# Fitting a minibinder to a glycosyl transferase

A surface that mixes oily side chains with charged ones poses an awkward chemical problem. A binder has to cover the nonpolar patches while leaving nearby charges either water or a partner. Our target, a group 1 glycosyl transferase from Metallosphaera, offered such a surface. Every structure and outcome here was computed, and none was measured.

The target sequence: MNVLAIVDFGLTERTGGYKRNFEMMRRLRNLINLDILPSVRNVRLAIDGNRRELVSLLESLNASPSYVLDLIERVDSVDEYLESLRQNKYDLAVVYSNSSENVRLARRVSKSMIGVQLQLEPFYANPSTLLRIKFRGPTGRAAMKFKEALEESRRSEEEWLSLIRGGHLNFVISVSHVPLVNSGLDRLLDYDVTFPANSIDEDIFKYRREKEDYAVYFTRLMPEKGLFEVPLIWRKVNDRKDLKLYVIGQFIDPQDEEDFLRMSRRLNVNLEYLGFLEGRELYERVASALFTLYPSHYDSFSLVVLESLALNTPVITYDTPAIREIYSGVKGVYSVKEDNIQEMANLCFKDLEVRFPEIYSSWDKVARAELESMLKVVKK

The starting binder: MTYYERLAELLERFEERLERRGLEDISDKEFVRRFKKYYEDNFGDEYDDYFDNLTETWDFFDED

Predicted starting complex, target first:
């Protein structure tokens, strides 16, 4: 089977989604006849000073046409790149991006069926869902951020519906039902939900350690991950025990960092921000934690939960759609009704067991499951 | 309608009301004061953990 993949890679930032994309390409290239082209965003970043980084990444995957590598090194604009792409014959194309411009890129190169591998909603069918996720945090900024997100969602929706009506987007493969339902794509296109859809790195288990008397909160630090609920929850915890919370991650909005740290200091909670950590430093800190506090309102899957479980660390979280779909019945995930911060604080004092769900222990299993999803949607 | 659907409509009406009165550029403190009043007038004493947590955060920063 000959497959075109249009892939959005992490060049200047690291996310779980970009990690999944890279790990999947590394493995799919051994299962199918795979051509990898970078996303429009990746080409834009390359032109803006990251050409060597993109070319080196693509060379390491050894599945990109040589002329594409040459184009990335010499083109002066995204338009020049797009105009220089050559058509080829593929059985299907899969777009690893939630940006509509990459569907158009795929159509320039292939006449086949085109689908999206979905990890994040390209738009929201219902404004109330977006409000529940985005209208959070201090002051009028919460309203402004919701308004901006809604405008972006409406613009994106027009672009995606146009592609669907034009027959240019034919299927979806998703990590869960969450982004499918939230976008309404489950009602518009053939789809499959990949199972298992994600993995931890197999070597993560070596970082398991004895527990120390602290908890962790580690994620992208933004209001939809419960950022401004953390000090309120931890105040309730510290009313009973002077338990330390380590906060780990990158703030997306610098104003949120200022406000969060000020709020935490004024509430006099036992909380310490460690900055962004990754790899060994992150894993050792999480592995020694009594539990992970994870008051997130939105996930499509959540690698935070999965990594915590792999490190033998139970998770206390809200009962959100992703948690219900993926972690229901998983020993080690303890949930409360969304926004019930009192009950979340109460769980911090319970005896919490953990058992890692072994189906999520191999990127090879994820790659085979994704190939099966491709085969299912093609046969429809 | 769900709570969040009613709230999304309420926020839209509130912002349209501000625009009609030329009040789009009010301070965060004034936005919070006006929206809390508008919420109370339309939802009464309806309790919800979401809004309780949100307003507790707002009240914290309003004291500055």
């Amino acid at each position: 089977m000959n497959v075109l993949a249009i892939v959005d890679f992490g060049l200047t930032e690291r996310t779980g989604g970009y990690k999944r994309n890279f790990e999947m390409m590394r493995r799919l290239r051994n299962l199918i006849n795979l051509d990898i082209l970078p996303s429009v965003r990746n080409v834009r970043l390359a032109i803006d000073g990251n050409r060597r980084e993109l070319v080196s990444l693509l060379e390491s995957l050894n599945a990109s046409p040589s002329y594409v590598l040459d184009l990335i090194e010499r083109v002066d604009s995204v338009d020049e790149y797009l105009e220089s792409l050559r058509q080829n014959k593929y059985d299907l194309a899969v777009v690893y991006s939630n940006s509509s411009e990459n569907v158009r890129l795929a159509r320039r190169v292939s006449k086949s069926m085109i689908g999206v591998q979905l990890q994040l909603e390209p738009f929201y069918a219902n404004p109330s869902t977006l409000l529940r996720i985005k209208f959070r945090g201090p002051t009028g900024r919460a309203a402004m951020k919701f308004k901006e997100a809604l405008e972006e969602s409406r613009r994106s929706e027009e672009e995606w519906l146009s592609l669907i009506r034009g027959g240019h987007l034919n299927f979806v493969i998703s990590v869960s039902h969450v982004p499918l339902v939230n976008s309404g794509l489950d009602r518009l296109l053939d789809y499959d939900v990949t199972f298992p859809a994600n993995s931890i790195d197999e070597d993560i288990f070596k970082y398991r350690r004895e527990k120390e008397d602290y908890a962790v909160y580690f994620t992208r630090l933004m209001p939809e991950k419960g950022l401004f609920e953390v000090p309120l929850i931890w105040r309730k915890v510290n009313d009973r025990k002077d338990l330390k919370l380590y906060v780990i991650g990158q703030f997306i909005d610098p104003q949120d960092e200022e406000d969060f740290l000020r709020m935490s200091r004024r509430l006099n909670v036992n909380l310490e921000y460690l900055g962004f950590l990754e790899g060994r430093e992150l894993y050792e800190r999480v592995a020694s934690a009594l539990f992970t506090l994870y008051p997130s309102h939105y996930d499509s899957f959540s690698l935070v939960v999965l990594e915590s479980l792999a490190l033998n660390t139970p998770v206390i979280t809200y009962d959100t759609p992703a948690i219900r779909e993926i972690y229901s019945g998983v020993k080690g995930v303890y949930s409360v009704k969304e926004d019930n911060i009192q009950e979340m604080a109460n769980l911090c004092f319970k005896d919490l067991e953990v058992r890692f769900p072994e189906i999520y222990s191999s990127w090879d299993k994820v790659a085979r499951a994704e190939l099966e999803s491709m085969l299912k949607v093609v046969k429809k | 309608m769900t709570y969040y659907e009613r709230l999304a409509e309420l926020l839209e009406r509130f912002e349209e009301r501000l625009e009609r009165r030329g009040l789009e550029d009010i301070s965060d403190k004034e936005f919070v004061r006006r929206f809390k009043k508008y919420y109370e007038d339309n939802f009464g004493d309806e309790y919800d953990d979401y809004f309780d947590n949100l307003t507790e955060t707002w009240d914290f920063f309003d004291e500055d």

The binder had 64 residues, so all three-digit positions belong to the target. Its first helix lay against target Leu131 and Phe146, its second met Thr139, and its third ran past the loop from Phe135 to Thr139 toward Leu232 and Met263. Each design was made from, and compared with, the best so far, which I'll call the working design.

## The target loop and its neighboring helices

Predicted affinity following W58A and F60Y turned out far lower. Binder Trp58 had rested against target Phe135, Pro138 and Thr139 and hydrogen-bonded to the Gly137 backbone, whereas alanine only grazed Thr139. Tyr60 kept the packing partners of Phe60. Losing the large indole ring was therefore the likelier cause, although the mutations were not tested separately.

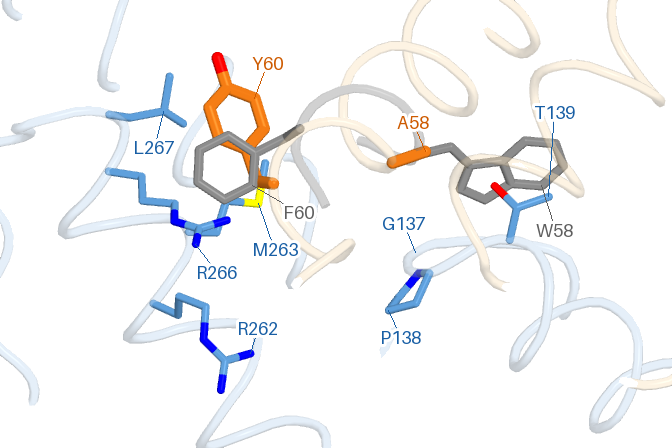
F60Y and W58A, with old side chains in gray, new ones in orange, and target residues including Pro138, Thr139 and Met263 in blue. In every panel, a dashed line is a polar contact in that particular model; a bond that most other predictions lack is treated as absent in the text.

With F31I, Y50I and W58S, the modelled association seemed to deteriorate sharply. Three binder rings went at once: Phe31 from target Ala143, and Tyr50 and Trp58 from the loop. No reliable pose emerged, so I can't apportion the loss.

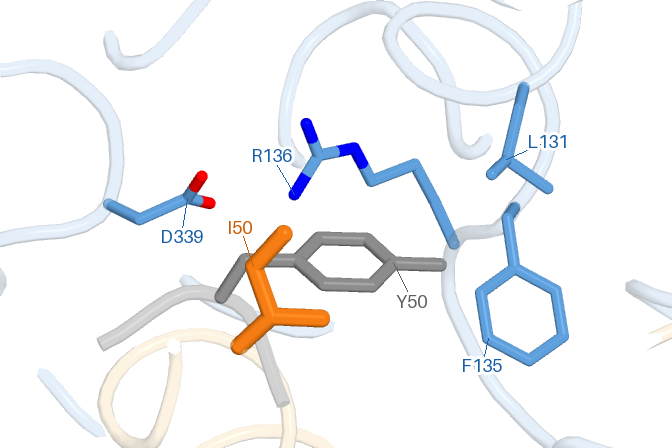
Y50I beside target Leu131, Phe135, Arg136 and Asp339.

Let's talk about E5A and F61N. They hurt predicted binding badly. Binder Glu5 had hydrogen-bonded to target Asn126, and Phe61 had nestled among Pro138, Asp259, Arg262 and Met263. Alanine's side chain cannot hydrogen-bond, and asparagine offers little nonpolar surface. Either might have mattered, but the binder's placement was too uncertain to tell.

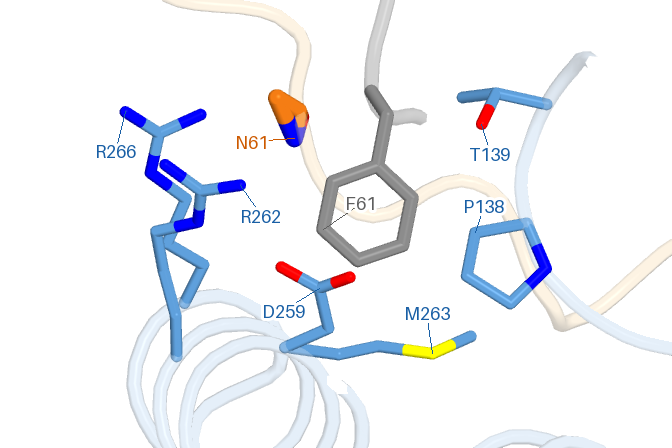
F61N laid onto the earlier pose, near target Pro138, Asp259 and Met263.

Swapped into the working design, Y50M and T57I boosted predicted binding. Met50 gave up tyrosine's hydrogen bond to the target's Phe135 backbone, but its flexible chain settled against Leu131 and Phe135. Thr57 had only brushed the target, while Ile57 pressed against Phe228 and Leu232. A closer nonpolar fit at either site could explain the gain. Both mutations were carried forward.

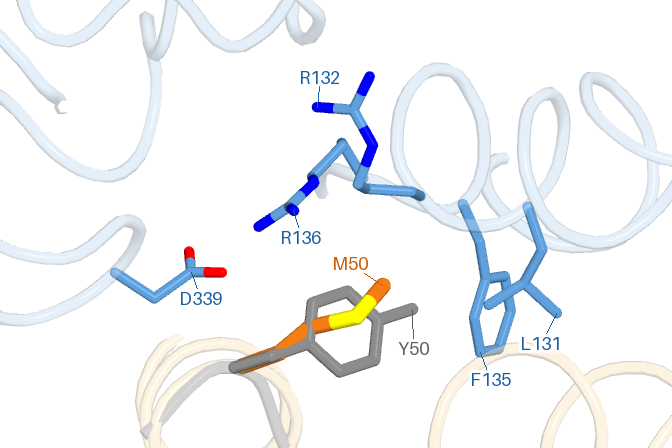
Y50M among target Leu131, Phe135, Arg136 and Asp339.

Computed affinity after L7V, I57K and F60G fell steeply, leaving no trustworthy pose. Valine shortened a side chain that had reached target Leu131 and Phe135, and lysine brought charge to a position that had faced Phe228 and Leu232. Glycine removed a ring from Met263 and Arg266, and it also tends to weaken helices. Any of these could have contributed.

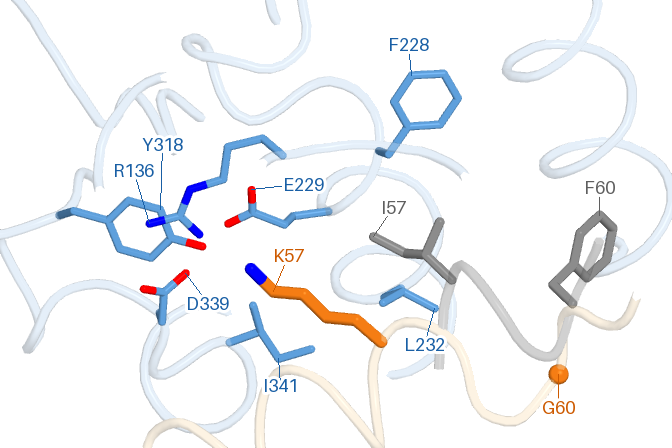
I57K and F60G laid onto the earlier pose, with target Phe228, Glu229 and Leu232.

## Around the binder's first helix

With E5K, E15D and M50L, the predicted association weakened greatly. Asp15 formed a salt bridge to target Lys147, but Lys5 lost the hydrogen bond to Asn126. Of methionine's partners, Leu50 kept only Asp339, suggesting that a branched side chain could not reach the same way.

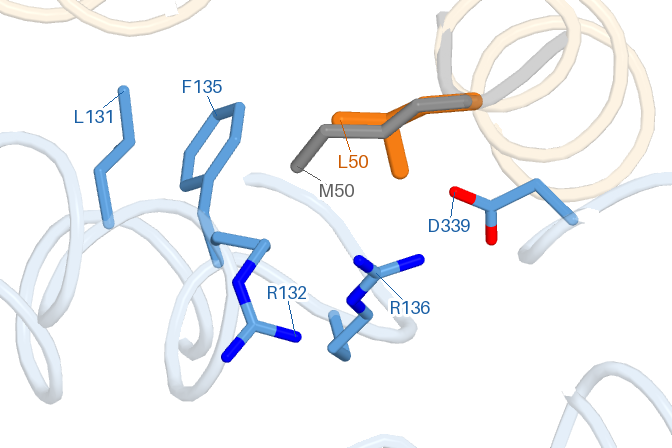
M50L with target Leu131, Phe135 and Asp339.

Consider Y4R, A8L and F60L. They severely hurt modelled binding, and the pose shifted. Binder Tyr4 had lain against target Arg132, whereas Arg4 paired with Glu157. Position 8 moved from Leu131 to Leu150, and Leu7 also left Leu131, while Leu60 still met Met263. The new contacts apparently did not repay displacing the first helix.

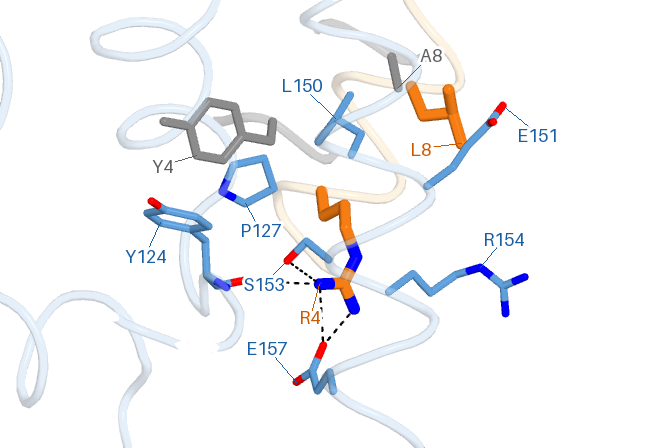
Y4R and A8L, with the old binder laid onto the new pose, near target Pro127, Leu150 and Glu157.

Introduced into the working design, Y4K, E5V and E56Q greatly impaired predicted binding. Neither Lys4 nor Val5 held a consistent contact, and binder Leu7 and Leu11 came away from target Phe135. Gln56 stayed against Leu232 but, being neutral, lost the salt bridge to Arg235. The damage may have come from both helices.

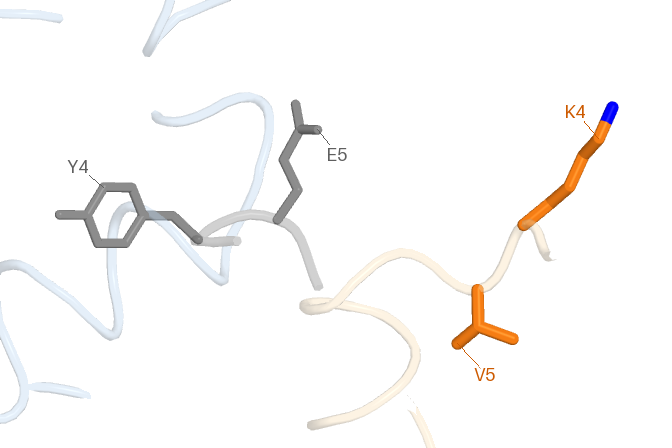
Y4K and E5V, with the old binder laid onto the new pose and no target residue close enough to draw.

Expected affinity following L11A and L54S was much lower. Binder Leu11 had touched target Phe135, Ala143 and Phe146, and Leu54 had touched Phe135 and Arg136. Smaller side chains plausibly uncovered Phe135 from two directions, though there was no dependable pose to check.

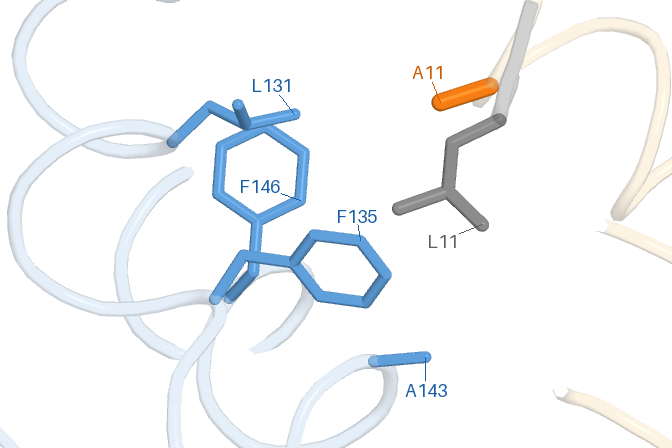
L11A laid onto the earlier pose, facing target Phe135, Ala143 and Phe146.

## The surfaces around target Met263 and Lys147

With E15Y, F61Y and D64Q, the computed association seemed to deteriorate. Tyr15 gained contact with target Ala143 and Lys147. Tyr61 hydrogen-bonded to the Asp259 backbone but left Met263, and Gln64 traded salt bridges with Arg262 and Arg266 for a hydrogen bond to Arg266. Perhaps the lost packing and charge pairing outweighed the additions.

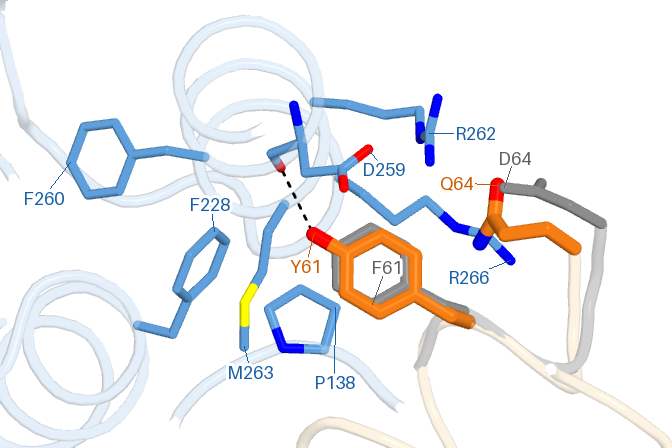
F61Y and D64Q near target Asp259, Arg262, Met263 and Arg266.

Let's turn to W58H and F61N. They hurt predicted binding greatly. His58 merely skimmed target Thr139, keeping neither tryptophan's packing nor its bond to Gly137. Asn61 hydrogen-bonded to Arg262 but lost Met263. These smaller, polar side chains probably covered too little of the surface.

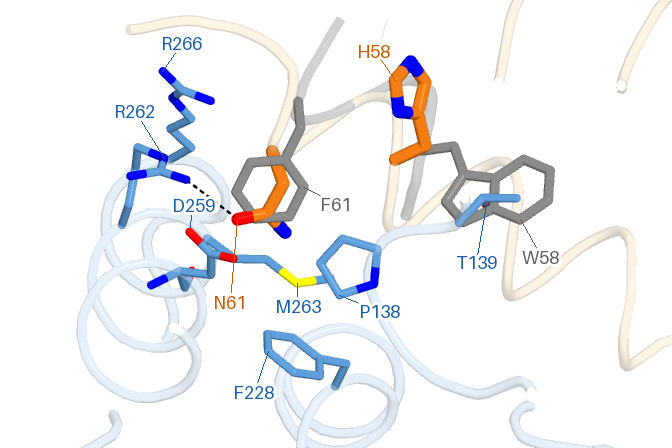
F61N and W58H beside target Pro138, Thr139, Asp259 and Arg262.

Placed in the working design, D28K, D49L and I57L strongly impaired modelled binding. Binder Asp28 had hydrogen-bonded to target Thr139, Asp49 had touched Asp339, and Ile57 had fitted against Phe228 and Leu232. Altered charge or altered branching might have been responsible, but without a credible pose the cause stayed open.

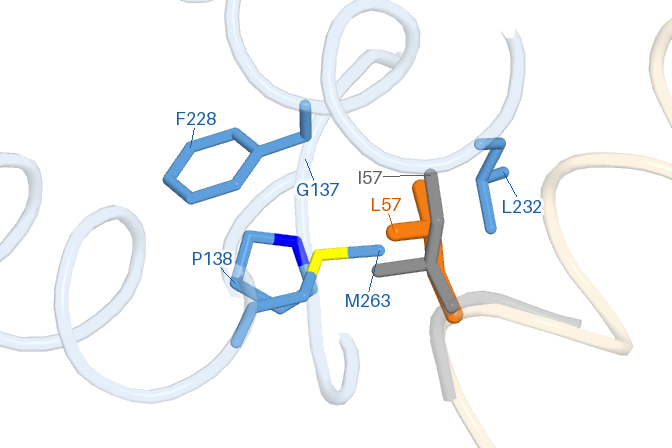
I57L with target Phe228, Leu232 and Met263.

Predicted affinity following Y4F, E15H and F61A turned out lower. Phe4 retained target Arg132, and His15 met Ala143 and Lys147. Ala61 still touched Met263 but no longer reached Pro138 or Asp259, and binder Asp64 lost its salt bridge to Arg262. A looser fit at this end was one possible explanation.

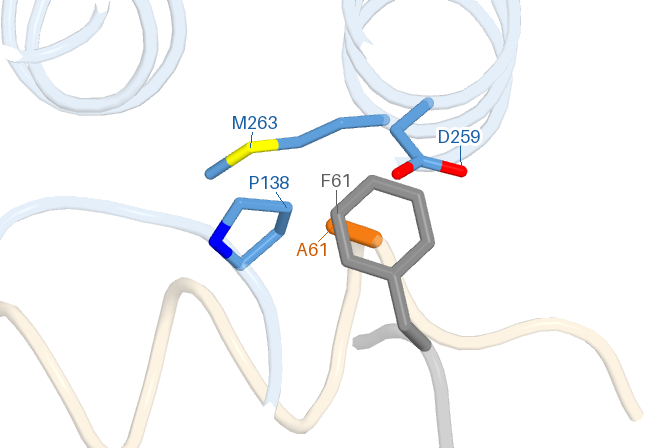
F61A, with the old binder laid onto the new pose, near target Pro138, Asp259 and Met263.

With E12L, V32H and F61L, the modelled association seemed to improve. Binder Glu12 had lacked a regular partner, whereas Leu12 lay against target Phe146, Lys147 and Leu150. Leu61 kept Pro138 and Asp259, and its backbone hydrogen-bonded to Arg262. His32 largely lost valine's contact with Thr139. The added nonpolar packing at position 12 was an appealing explanation, but it was never isolated. All three mutations joined the working design.

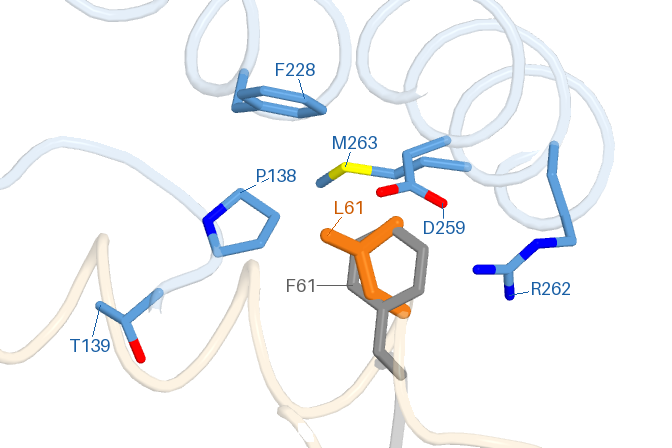
F61L among target Pro138, Asp259, Arg262 and Met263.

Now take Y4E, E15M and F60E. They left predicted binding about the same. Glu4 scarcely reached target Arg132, and Met15 exchanged hydrogen bonds to the target backbone for packing against Ala143, Met144 and Lys147. Glu60 lost Leu232 but kept Met263 and Leu267 and formed a salt bridge with Arg266. Gains and losses may have cancelled, and these mutations were not kept.

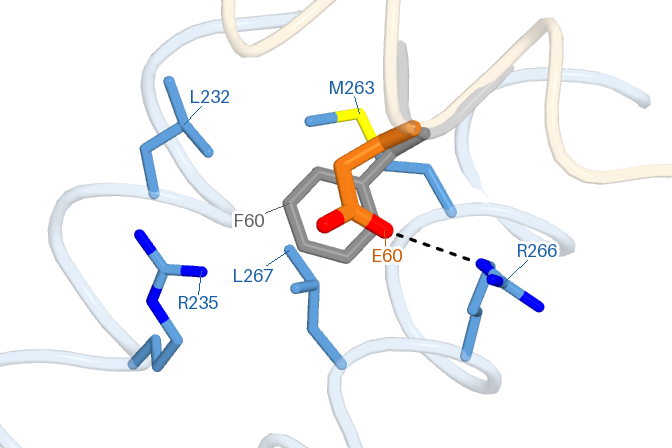
F60E near target Leu232, Met263, Arg266 and Leu267.

## The whole interface

The best design carried E12L, V32H, Y50M, T57I and F61L, and was predicted to bind far better than the start.

Its sequence: MTYYERLAELLLRFEERLERRGLEDISDKEFHRRFKKYYEDNFGDEYDDMFDNLTEIWDFLDED

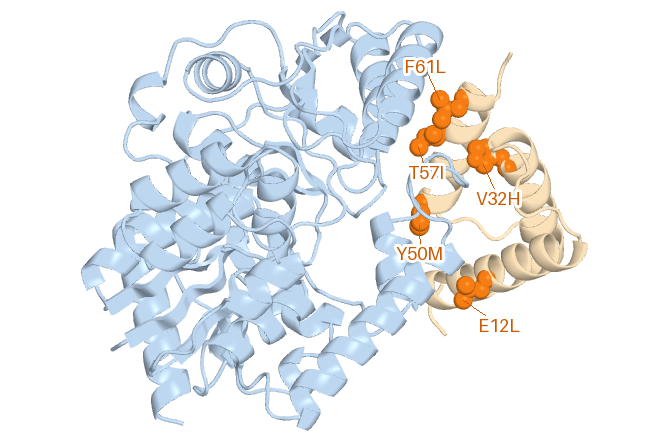
The final complex, with the target in pale blue, the binder in pale orange and the changed side chains as orange spheres.

What did this target want? Mutations always came in groups, so the preferences at individual positions are inferences. The predictions favored nonpolar cover for target Leu131, Phe135 and Phe146, supplied by binder Leu7, Ala8, Leu11, Leu12, Met50 and Leu54. They also favored Trp58 against the loop, bonded to its backbone, Ile57 against Phe228 and Leu232, and a sizeable nonpolar residue, leucine or phenylalanine, at position 61. Around that core, acidic binder residues paired with target bases, as Glu56 did with Arg235.

Designs fared poorly when they shrank Trp58, shrank Leu11 and Leu54 together, or made position 61 tiny or more polar. Hydrophobicity alone was no guarantee, since leucine at 50 or 57 appeared only in designs predicted to bind far more weakly. Positions 4, 15 and 60 tolerated one joint replacement, but elsewhere the predictions favored preserving the shape of the nonpolar core and the charge pairs around it.